Mutating a nanobody against a Spirochaetia DUF5655 domain-containing protein

Target sequence: MDIQTFFASFPESYKIYLVVNEVIDALGPSVVQITTSQIRYTASHHFAYLWIPGRYQKGRVAPLVLSIPLPYVDATVEWKEVVEVSPKVFMHHKELWTSSDLDHRLVHILRSSYAQ

Starting nanobody sequence: EVQLVESGGGLVQPGGSLRLSCAASGFTFRNYDMAWFRQAPGKEREFVAESDTDGNLSYGASVVGRFTMSRDDSKNTVYLQMNSLRAEDTAVYYCAAEKDRGGRGGLVYWGQGTLVTVSS

Predicted starting complex, target first:
């Protein structure tokens, strides 16, 4: 699947994605994969994921979610949800209603995951 | 209990070839994306290759064109065919697995690694 197909029915999600992708690219080298359900960013591990809640949920939902795995639970960002997906792997979900939701604290967390 | 067991590592000369295997058990293999990473002494771990559940393949820039990943769901095994090996390919190679859950995944299982040494 390519980027155009992934966002075909979600133009607002695509606008936010462009900003997030630029910020993630600035962290350093990574490989970008488009899976059946998400965009996955990989360096030393899968350090960031983007997915579209409106593909799976009805009603008023955020255009995009950024999900960040960390070996700990972060308390500095207001997360939609933090889930322990395996021992010492905590997936942190952040709703992005606009590109401004990607603030300096969230970027710091992205950089922390990238460096893991 | 989940296990990922890498094998096939060893000593090989530059320009040579080696095939790694990763045998998986303890989970429903066909529901997991399978990946290879490597780590050289004193360096950060590096992405090598990944096969998603649909059979799409991705490669790290340093290995694309030289390495080929394959997957056999009937044997719960992934392979990494490494050709045109270089000294900088010397590393411990790790197999890893992630369940694709629409943004709720994560690399949850890692193998112990197999050492590949490329030297004259």
């Amino acid at each position: 699947m390519d980027i155009q197909t992934f966002f075909a029915s979600f133009p607002e999600s695509y606008k936010i994605y462009l900003v997030v992708n630029e910020v993630i690219d600035a962290l350093g080298p990574s490989v970008v994969q488009i899976t059946t359900s998400q965009i996955r960013y990989t360096a030393s591990h899968h350090f960031a994921y983007l997915w579209i809640p409106g593909r799976y949920q009805k009603g008023r939902v955020a255009p995009l979610v950024l999900s960040i795995p960390l070996p700990y639970v972060d308390a500095t960002v207001e997360w939609k949800e933090v889930v322990e997906v395996s021992p010492k792997v905590f997936m942190h979900h952040k709703e992005l209603w606009t590109s401004s939701d990607l603030d300096h604290r969230l970027v710091h967390i992205l950089r922390s995951s990238y460096a893991q | 209990e989940v296990q990922l067991v890498e094998s096939g590592g060893g000593l090989v000369q530059p320009g040579g070839s080696l095939r790694l295997s990763c045998a998986a058990s303890g989970f429903t293999f066909r529901n997991y994306d399978m990946a290879w990473f490597r780590q050289a002494p004193g360096k950060e771990r590096e992405f090598v290759a990944e096969s998603d559940t649909d059979g799409n393949l991705s490669y790290g820039a340093s290995v694309v064109g030289r390495f080929t990943m394959s997957r056999d769901d009937s044997k719960n095994t992934v392979y990494l065919q490494m050709n045109s090996l270089r000294a900088e390919d010397t590393a411990v190679y790790y197999c890893a697995a992630e369940k694709d859950r629409g943004g709720r995944g994560g690399l949850v299982y890692w193998g112990q690694g197999t050492l590949v040494t490329v030297s004259s």

The site is mostly strand and loop, and numbering runs sequentially along each chain, not by an antibody scheme. Binder D33 (CDR1), E50 (CDR2) and E98 (CDR3) form salt bridges with target R40. Framework residues F37, R45 and F47 meet the target around V31 and T42 to H45, while CDR3 reaches from target S37 and Q38 across to V85, S86 and H93.

All structures and binding outcomes here are computed, not measured. Each round mutates the best design so far, called the reference.

1. In terms of binding the target, L57T, S58T and G102P together are predicted to make the binder far superior to the starting design. In CDR3, G102 only grazes the target, whereas P102 rests against target S37, W51 and Y56. Proline suits aromatic surfaces and may also stiffen the loop. In CDR2, position 57 has no lasting contact either way, and T58 still touches target Q33 but lacks serine's hydrogen bond. Elsewhere, binder D54, G103 and G106 gain hydrogen bonds to target T36, H93 and Y49, respectively. Binder F47 and G103 lose theirs to target A43 and Q38, and binder R104 loses its salt bridge to target E81. No single mutation can take the credit, and all three enter the reference.

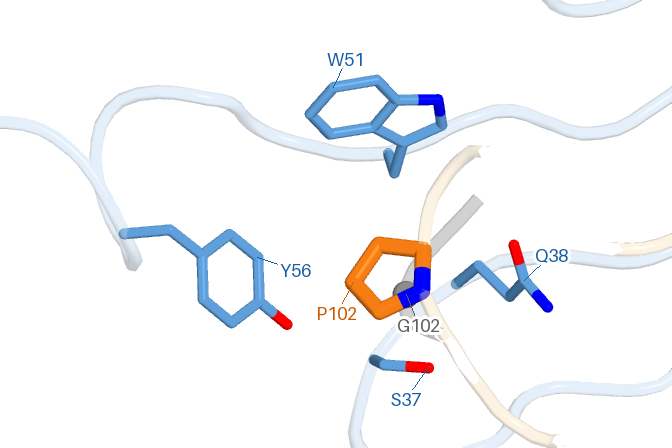
G102P beside target S37, Q38, W51 and Y56, with the old side chain in gray, the new one in orange and target residues in blue. The close-ups each come from a single predicted structure, whose polar contacts are dashed; the description keeps to bonds found in a majority of the models.

2. Given R30S, L107T and V108D, the model would expect diminished binding. Position 30 in CDR1 makes no stable contact before or after. In CDR3, T107 replaces leucine's packing against target H46 with a hydrogen bond, and D108 largely gives up valine's contact with target V85 and S86. A carboxylate is a poor partner for valine, so V108D is a plausible culprit, though it is not tested alone.

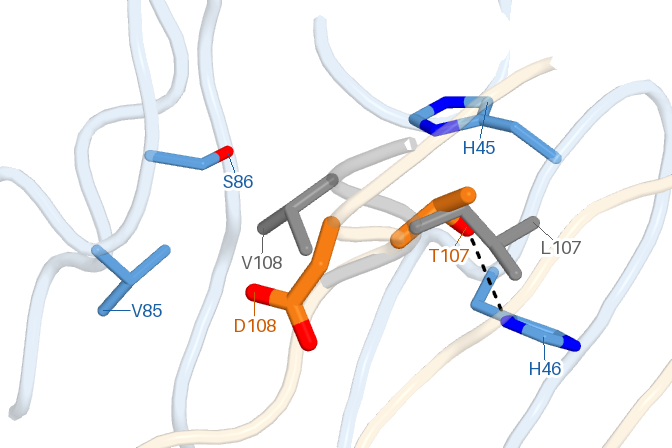
L107T and V108D with target H45, H46, V85 and S86.

3. All told, the G106M variant is predicted to bind the target much more weakly. Binder G106 hydrogen-bonds to target Y49 through its backbone, and methionine trades this for packing against target Q38, Y49 and M91. Binder G103 also loses its bond to target H93, and binder L107 and V108 come away from target H46 and V85. The added bulk seems to unseat this stretch of CDR3.

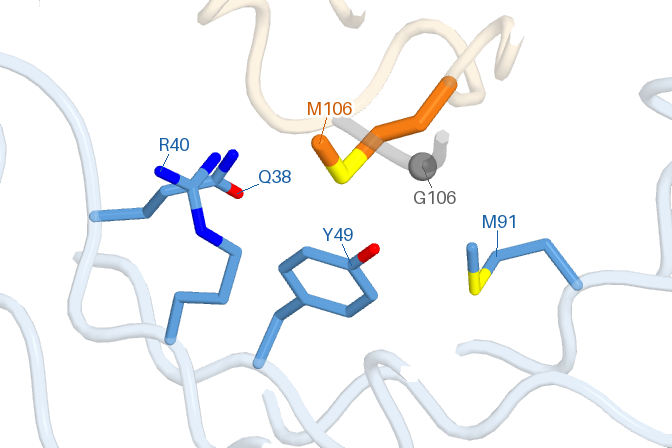
G106M near target Q38, R40, Y49 and M91, with the old binder laid onto the new pose.

4. The G103L variant is expected to bind the target far less avidly than the reference. Leucine keeps the backbone hydrogen bond to target H93 and adds contact with target W51, so the contacts don't explain the drop. Perhaps CDR3 needs a backbone shape here that glycine adopts more easily.

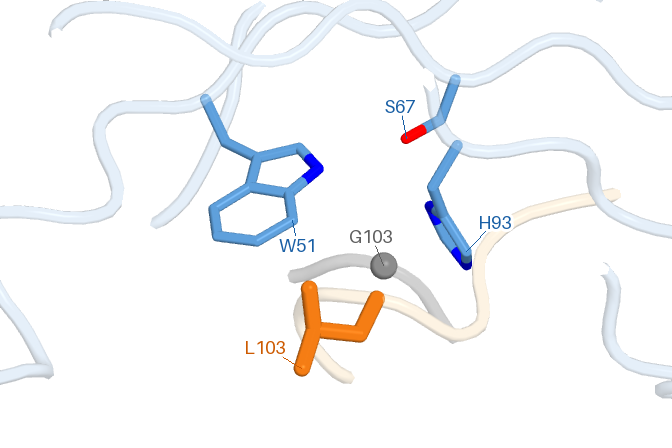
G103L among target W51, S67 and H93.

5. The binder with D33S, E50Y and G103D is predicted to underperform the reference by a wide margin. The model cannot place it reliably, so its contacts are unknown. In the reference, binder D33 and E50 pair with target R40, and E50 also hydrogen-bonds to target Q33 and H46. Serine and tyrosine cannot supply that negative charge, but G103 is replaced too, so the blame can't be apportioned.

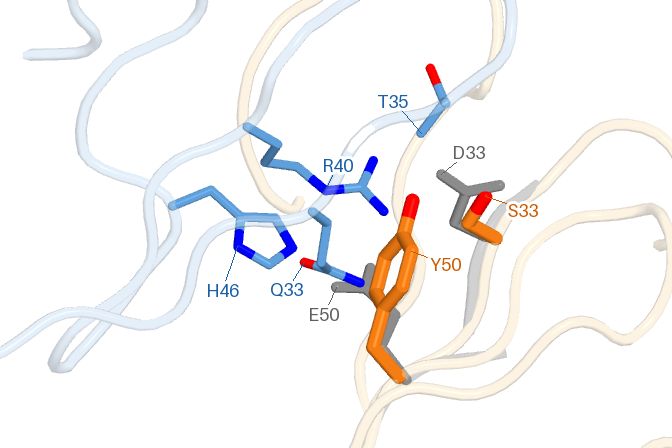
E50Y and D33S near target Q33, T35, R40 and H46, with the variant laid onto the earlier design's pose.

6. Relative to the reference, the variant with R101L, L107T and V108R is predicted to bind about the same. Binder position 101 only brushes target Q38 as either residue, and T107 makes just faint contacts where leucine lay against target H46. R108 keeps touching target V85 and hydrogen-bonds to its backbone, while binder R45 gains contact with target S44. Arginine's long aliphatic stem may stand in for valine in a way that aspartate could not in round 2. The reference stays.

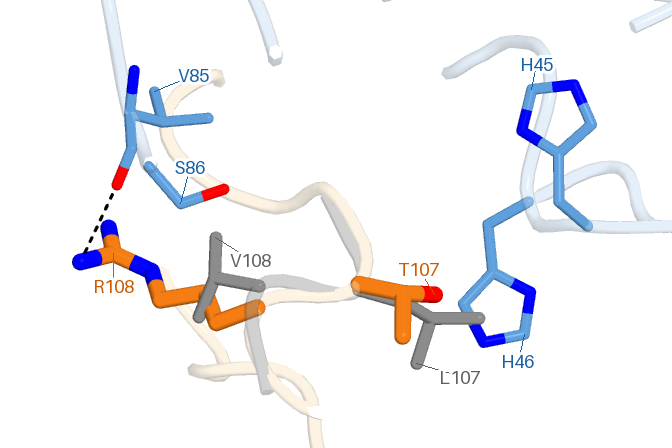
V108R and L107T with target H45, H46, V85 and S86.

7. In terms of predicted binding, M34I makes the binder superior to the reference. Neither residue at this CDR1 position has a consistent target contact, so the interface offers no direct explanation. The β-branched isoleucine might steady the neighboring binder D33, which faces target R40. M34I is carried forward.

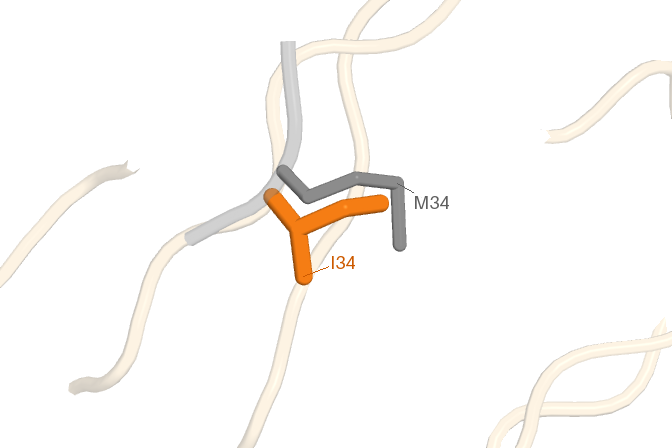
M34I, with no target residue close enough to be drawn.

8. Given E98V, the model would expect sharply diminished binding. Binder E98 forms a salt bridge with target R40, and both hydrogen-bonds to and lies against target H46 and Y49. Valine is short and nonpolar, and scarcely reaches R40 or H46. Binder L107 also loses target H45 and H46, and binder D54 its bond to target T36, suggesting that this glutamate anchors more than its own surroundings.

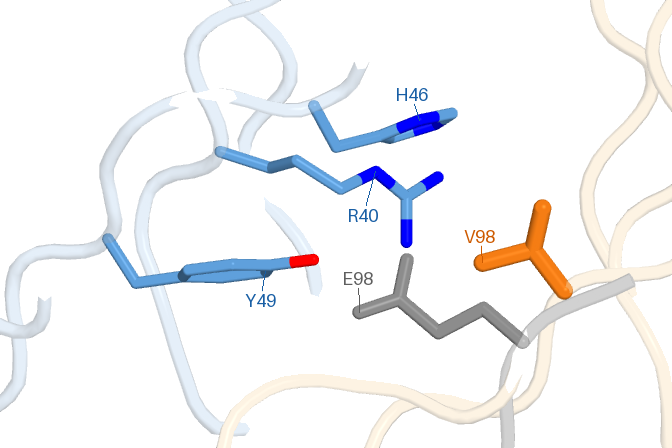
E98V facing target R40, H46 and Y49.

9. All told, the variant with E50D, G103E and L107V is expected to bind much more weakly. Binder D50 keeps its links to target R40 and Q33, but the shorter acid loses the hydrogen bond to target H46, as does binder E98. V107 retains target H46 but not H45, and binder T58 gains a bond to target Q33. E103 keeps the backbone bond to target H93 and leans on target W51, as leucine did in round 4. Either the thinner network around H46 or the missing glycine could be responsible.

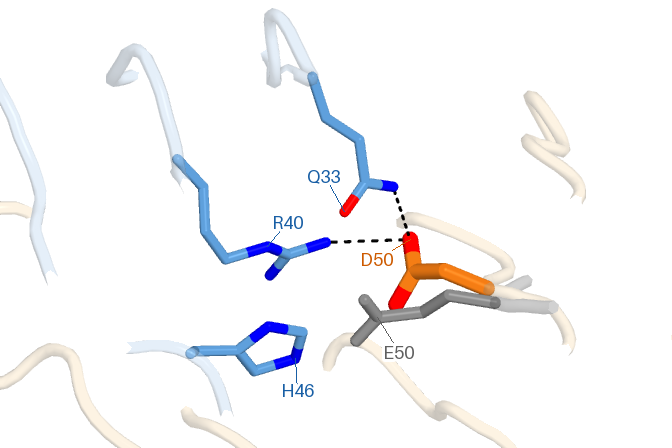
E50D facing target Q33, R40 and H46.

10. The G103V variant is predicted to bind the target less avidly than the reference. Valine contacts target W51 but loses the backbone bond to target H93. Binder D54 also loses its bond to target T36, and binder E50 its packing against target Q33. Leucine kept the H93 bond and still fared badly, so the shared problem is more likely the presence of a side chain.

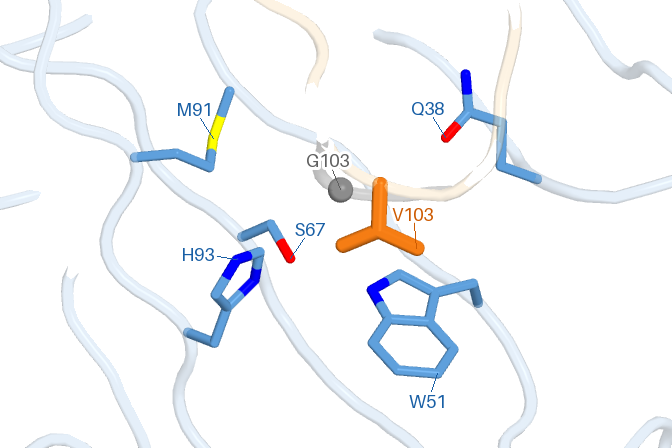
G103V among target Q38, W51, S67, M91 and H93.

11. The binder with E98S, R101K and G103L is predicted to underperform the reference severely. No trustworthy arrangement of the complex emerges. Binder R101 only skims target S37 and Q38, so the other mutations are the likelier causes: serine cannot reproduce the E98 salt bridge to target R40, and G103L was already costly alone.

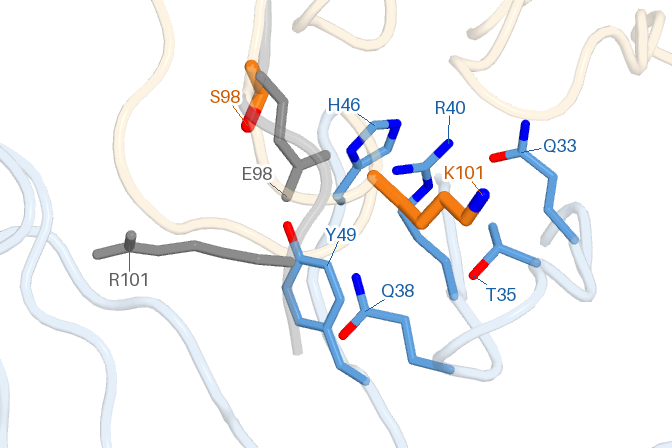
E98S and R101K near target Q33, T35, Q38, R40, H46 and Y49, with the variant laid onto the earlier design's pose.

12. Relative to the reference, the R104G variant is predicted to bind better. Binder R104 makes only glancing contact with target V83 and V85. With glycine there, the backbones of binder G104 and R101 hydrogen-bond to target Q38, while the bonds from binder G103 to target H93 and from binder G106 to target Y49 disappear. Dropping an underused side chain apparently lets CDR3 settle around Q38. R104G joins the reference.

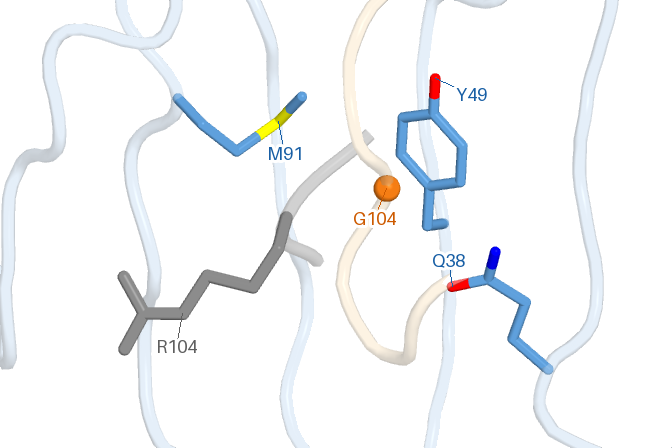
R104G near target Q38, Y49 and M91, with the old binder laid onto the new pose.

13. In terms of binding the target, E50V is expected to make the binder inferior to the reference. Valine gives up the salt bridge to target R40 and the hydrogen bonds to target Q33 and H46, and binder E98 loses hold of H46 too. Binder D52 picks up a bond to target Q33, but this polar patch appears to want a long acid at position 50.

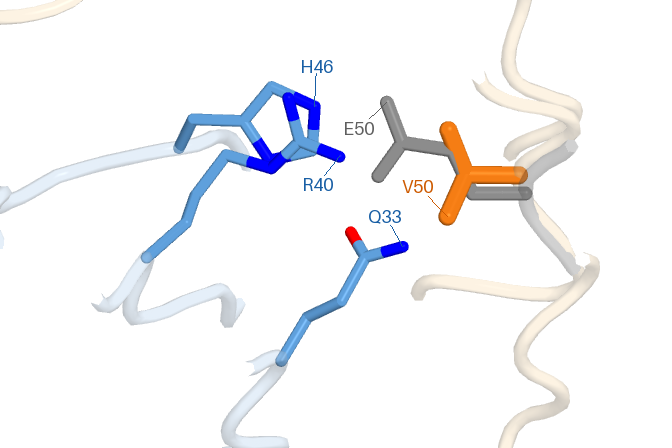
E50V facing target Q33, R40 and H46.

14. Given G104N, the model would expect diminished binding. Asparagine swaps glycine's backbone bond to target Q38 for a hydrogen bond to target H93, and binder G106 regains its bond to target Y49. However, binder P102 leaves target W51 and Y56, and binder V108 leaves target V85. The new hydrogen bonds seemingly fail to repay the lost packing.

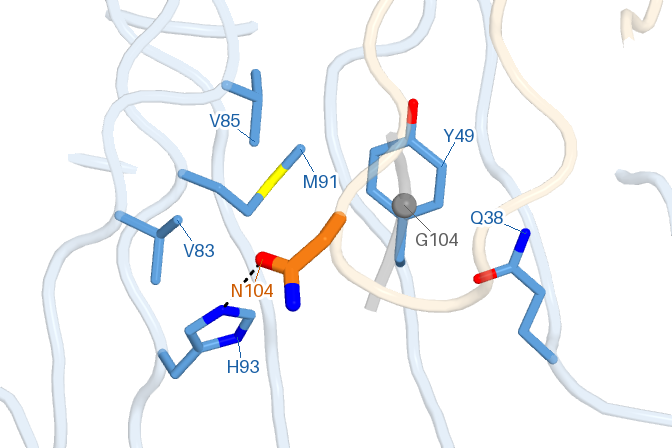
G104N among target Q38, Y49, V83, V85, M91 and H93.

15. All told, the variant with D33E, E98M and G103I is predicted to bind far more weakly. Its placement on the target is too uncertain to read contacts from. D33E keeps the charge that faced target R40 but lengthens the side chain, E98M removes another of R40's acidic partners, and G103I replaces a glycine whose backbone now bonds to target Q38. The last two echo earlier losses, so this says little about D33E itself.

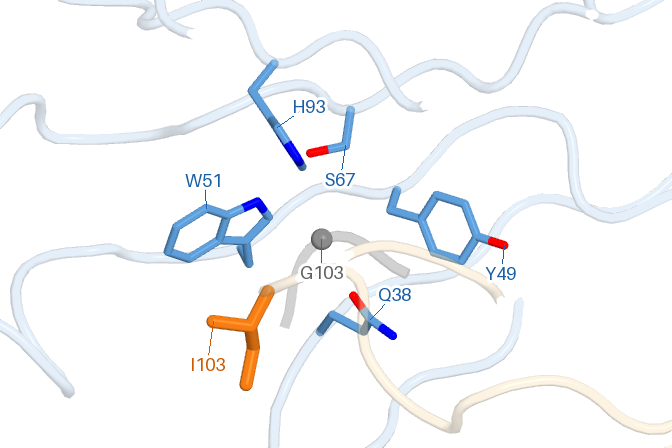
G103I near target Q38, Y49, W51, S67 and H93, with the variant laid onto the earlier design's pose.

16. The variant with E50Q, E98W and L107S is expected to bind far less avidly than the reference. Binder Q50 hydrogen-bonds to target Q33 and R40, and W98 lies against target R40 and H46, but neither can form a salt bridge. S107 leaves target H45 and H46 for a bond to the backbone of target V85. Binder F37 loses target H45 and binder V108 loses target V85 and S86, while binder D100 gains bonds to target T35 and S37. Neutral contacts appear to be a poor substitute for the acids.

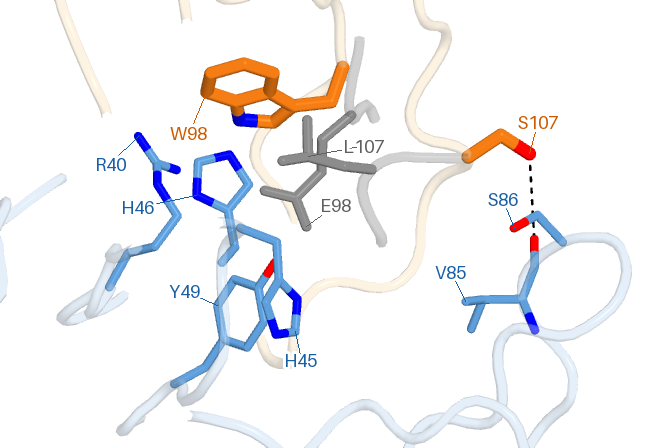
E98W and L107S with target R40, H45, H46, Y49, V85 and S86.

17. The binder with R101K is predicted to roughly match the reference. Both residues hydrogen-bond to target Q38 through the backbone, which a swap between long basic side chains can leave intact. R101 stays.

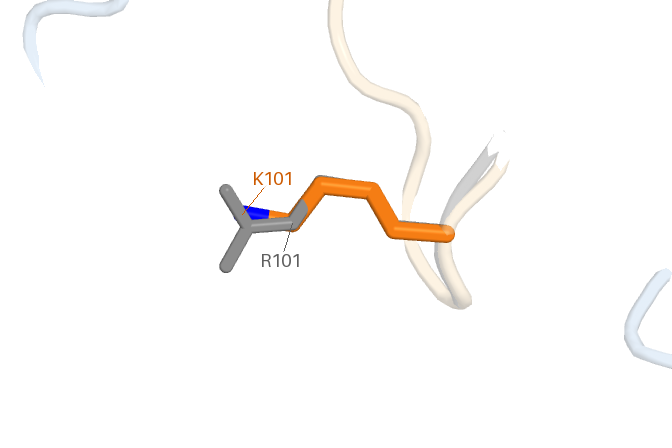
R101K, with no target residue close enough to be drawn.

The best design overall carries M34I, L57T, S58T, G102P and R104G. It is predicted to bind far better than the start, and its interface is modelled with confidence.

Final sequence: EVQLVESGGGLVQPGGSLRLSCAASGFTFRNYDIAWFRQAPGKEREFVAESDTDGNTTYGASVVGRFTMSRDDSKNTVYLQMNSLRAEDTAVYYCAAEKDRPGGGGLVYWGQGTLVTVSS

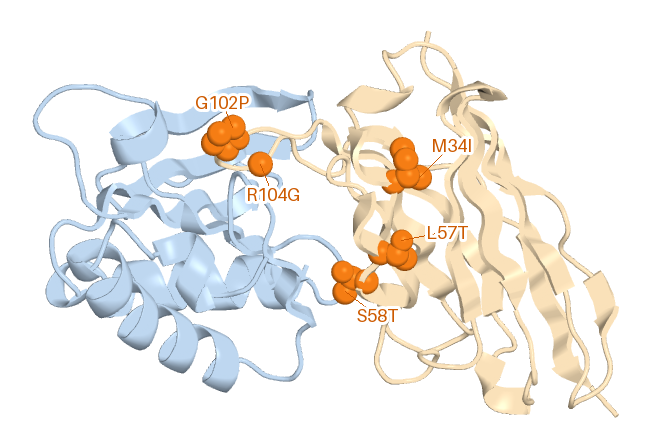
The whole final complex, with the target in pale blue, the binder in pale orange and side chains that differ from the start as orange spheres.

For this target, the predictions favor an acidic cluster around target R40. Binder E98 and E50 have both the charge and the reach to engage R40 and target H46, and D33 completes the cluster, although it is never changed alone. In CDR3, they favor glycine at binder positions 103, 104 and 106, with the first two offering their backbones to target Q38. The preferred design also has P102 against target S37, W51 and Y56, and I34 away from the interface.

Hydrophobic contact surrounds this polar center: binder F37 and F47 lie over target V31 and T42 to H45, binder L107 against target H45 and H46, and binder V108 against target V85, S86 and V89. Binder positions 101, 107 and 108 show some tolerance, though an acid at 108 is suspect. Above all, the predictions argue against neutralizing binder E50 or E98, and against adding side chains to those CDR3 glycines, even when doing so creates new contacts.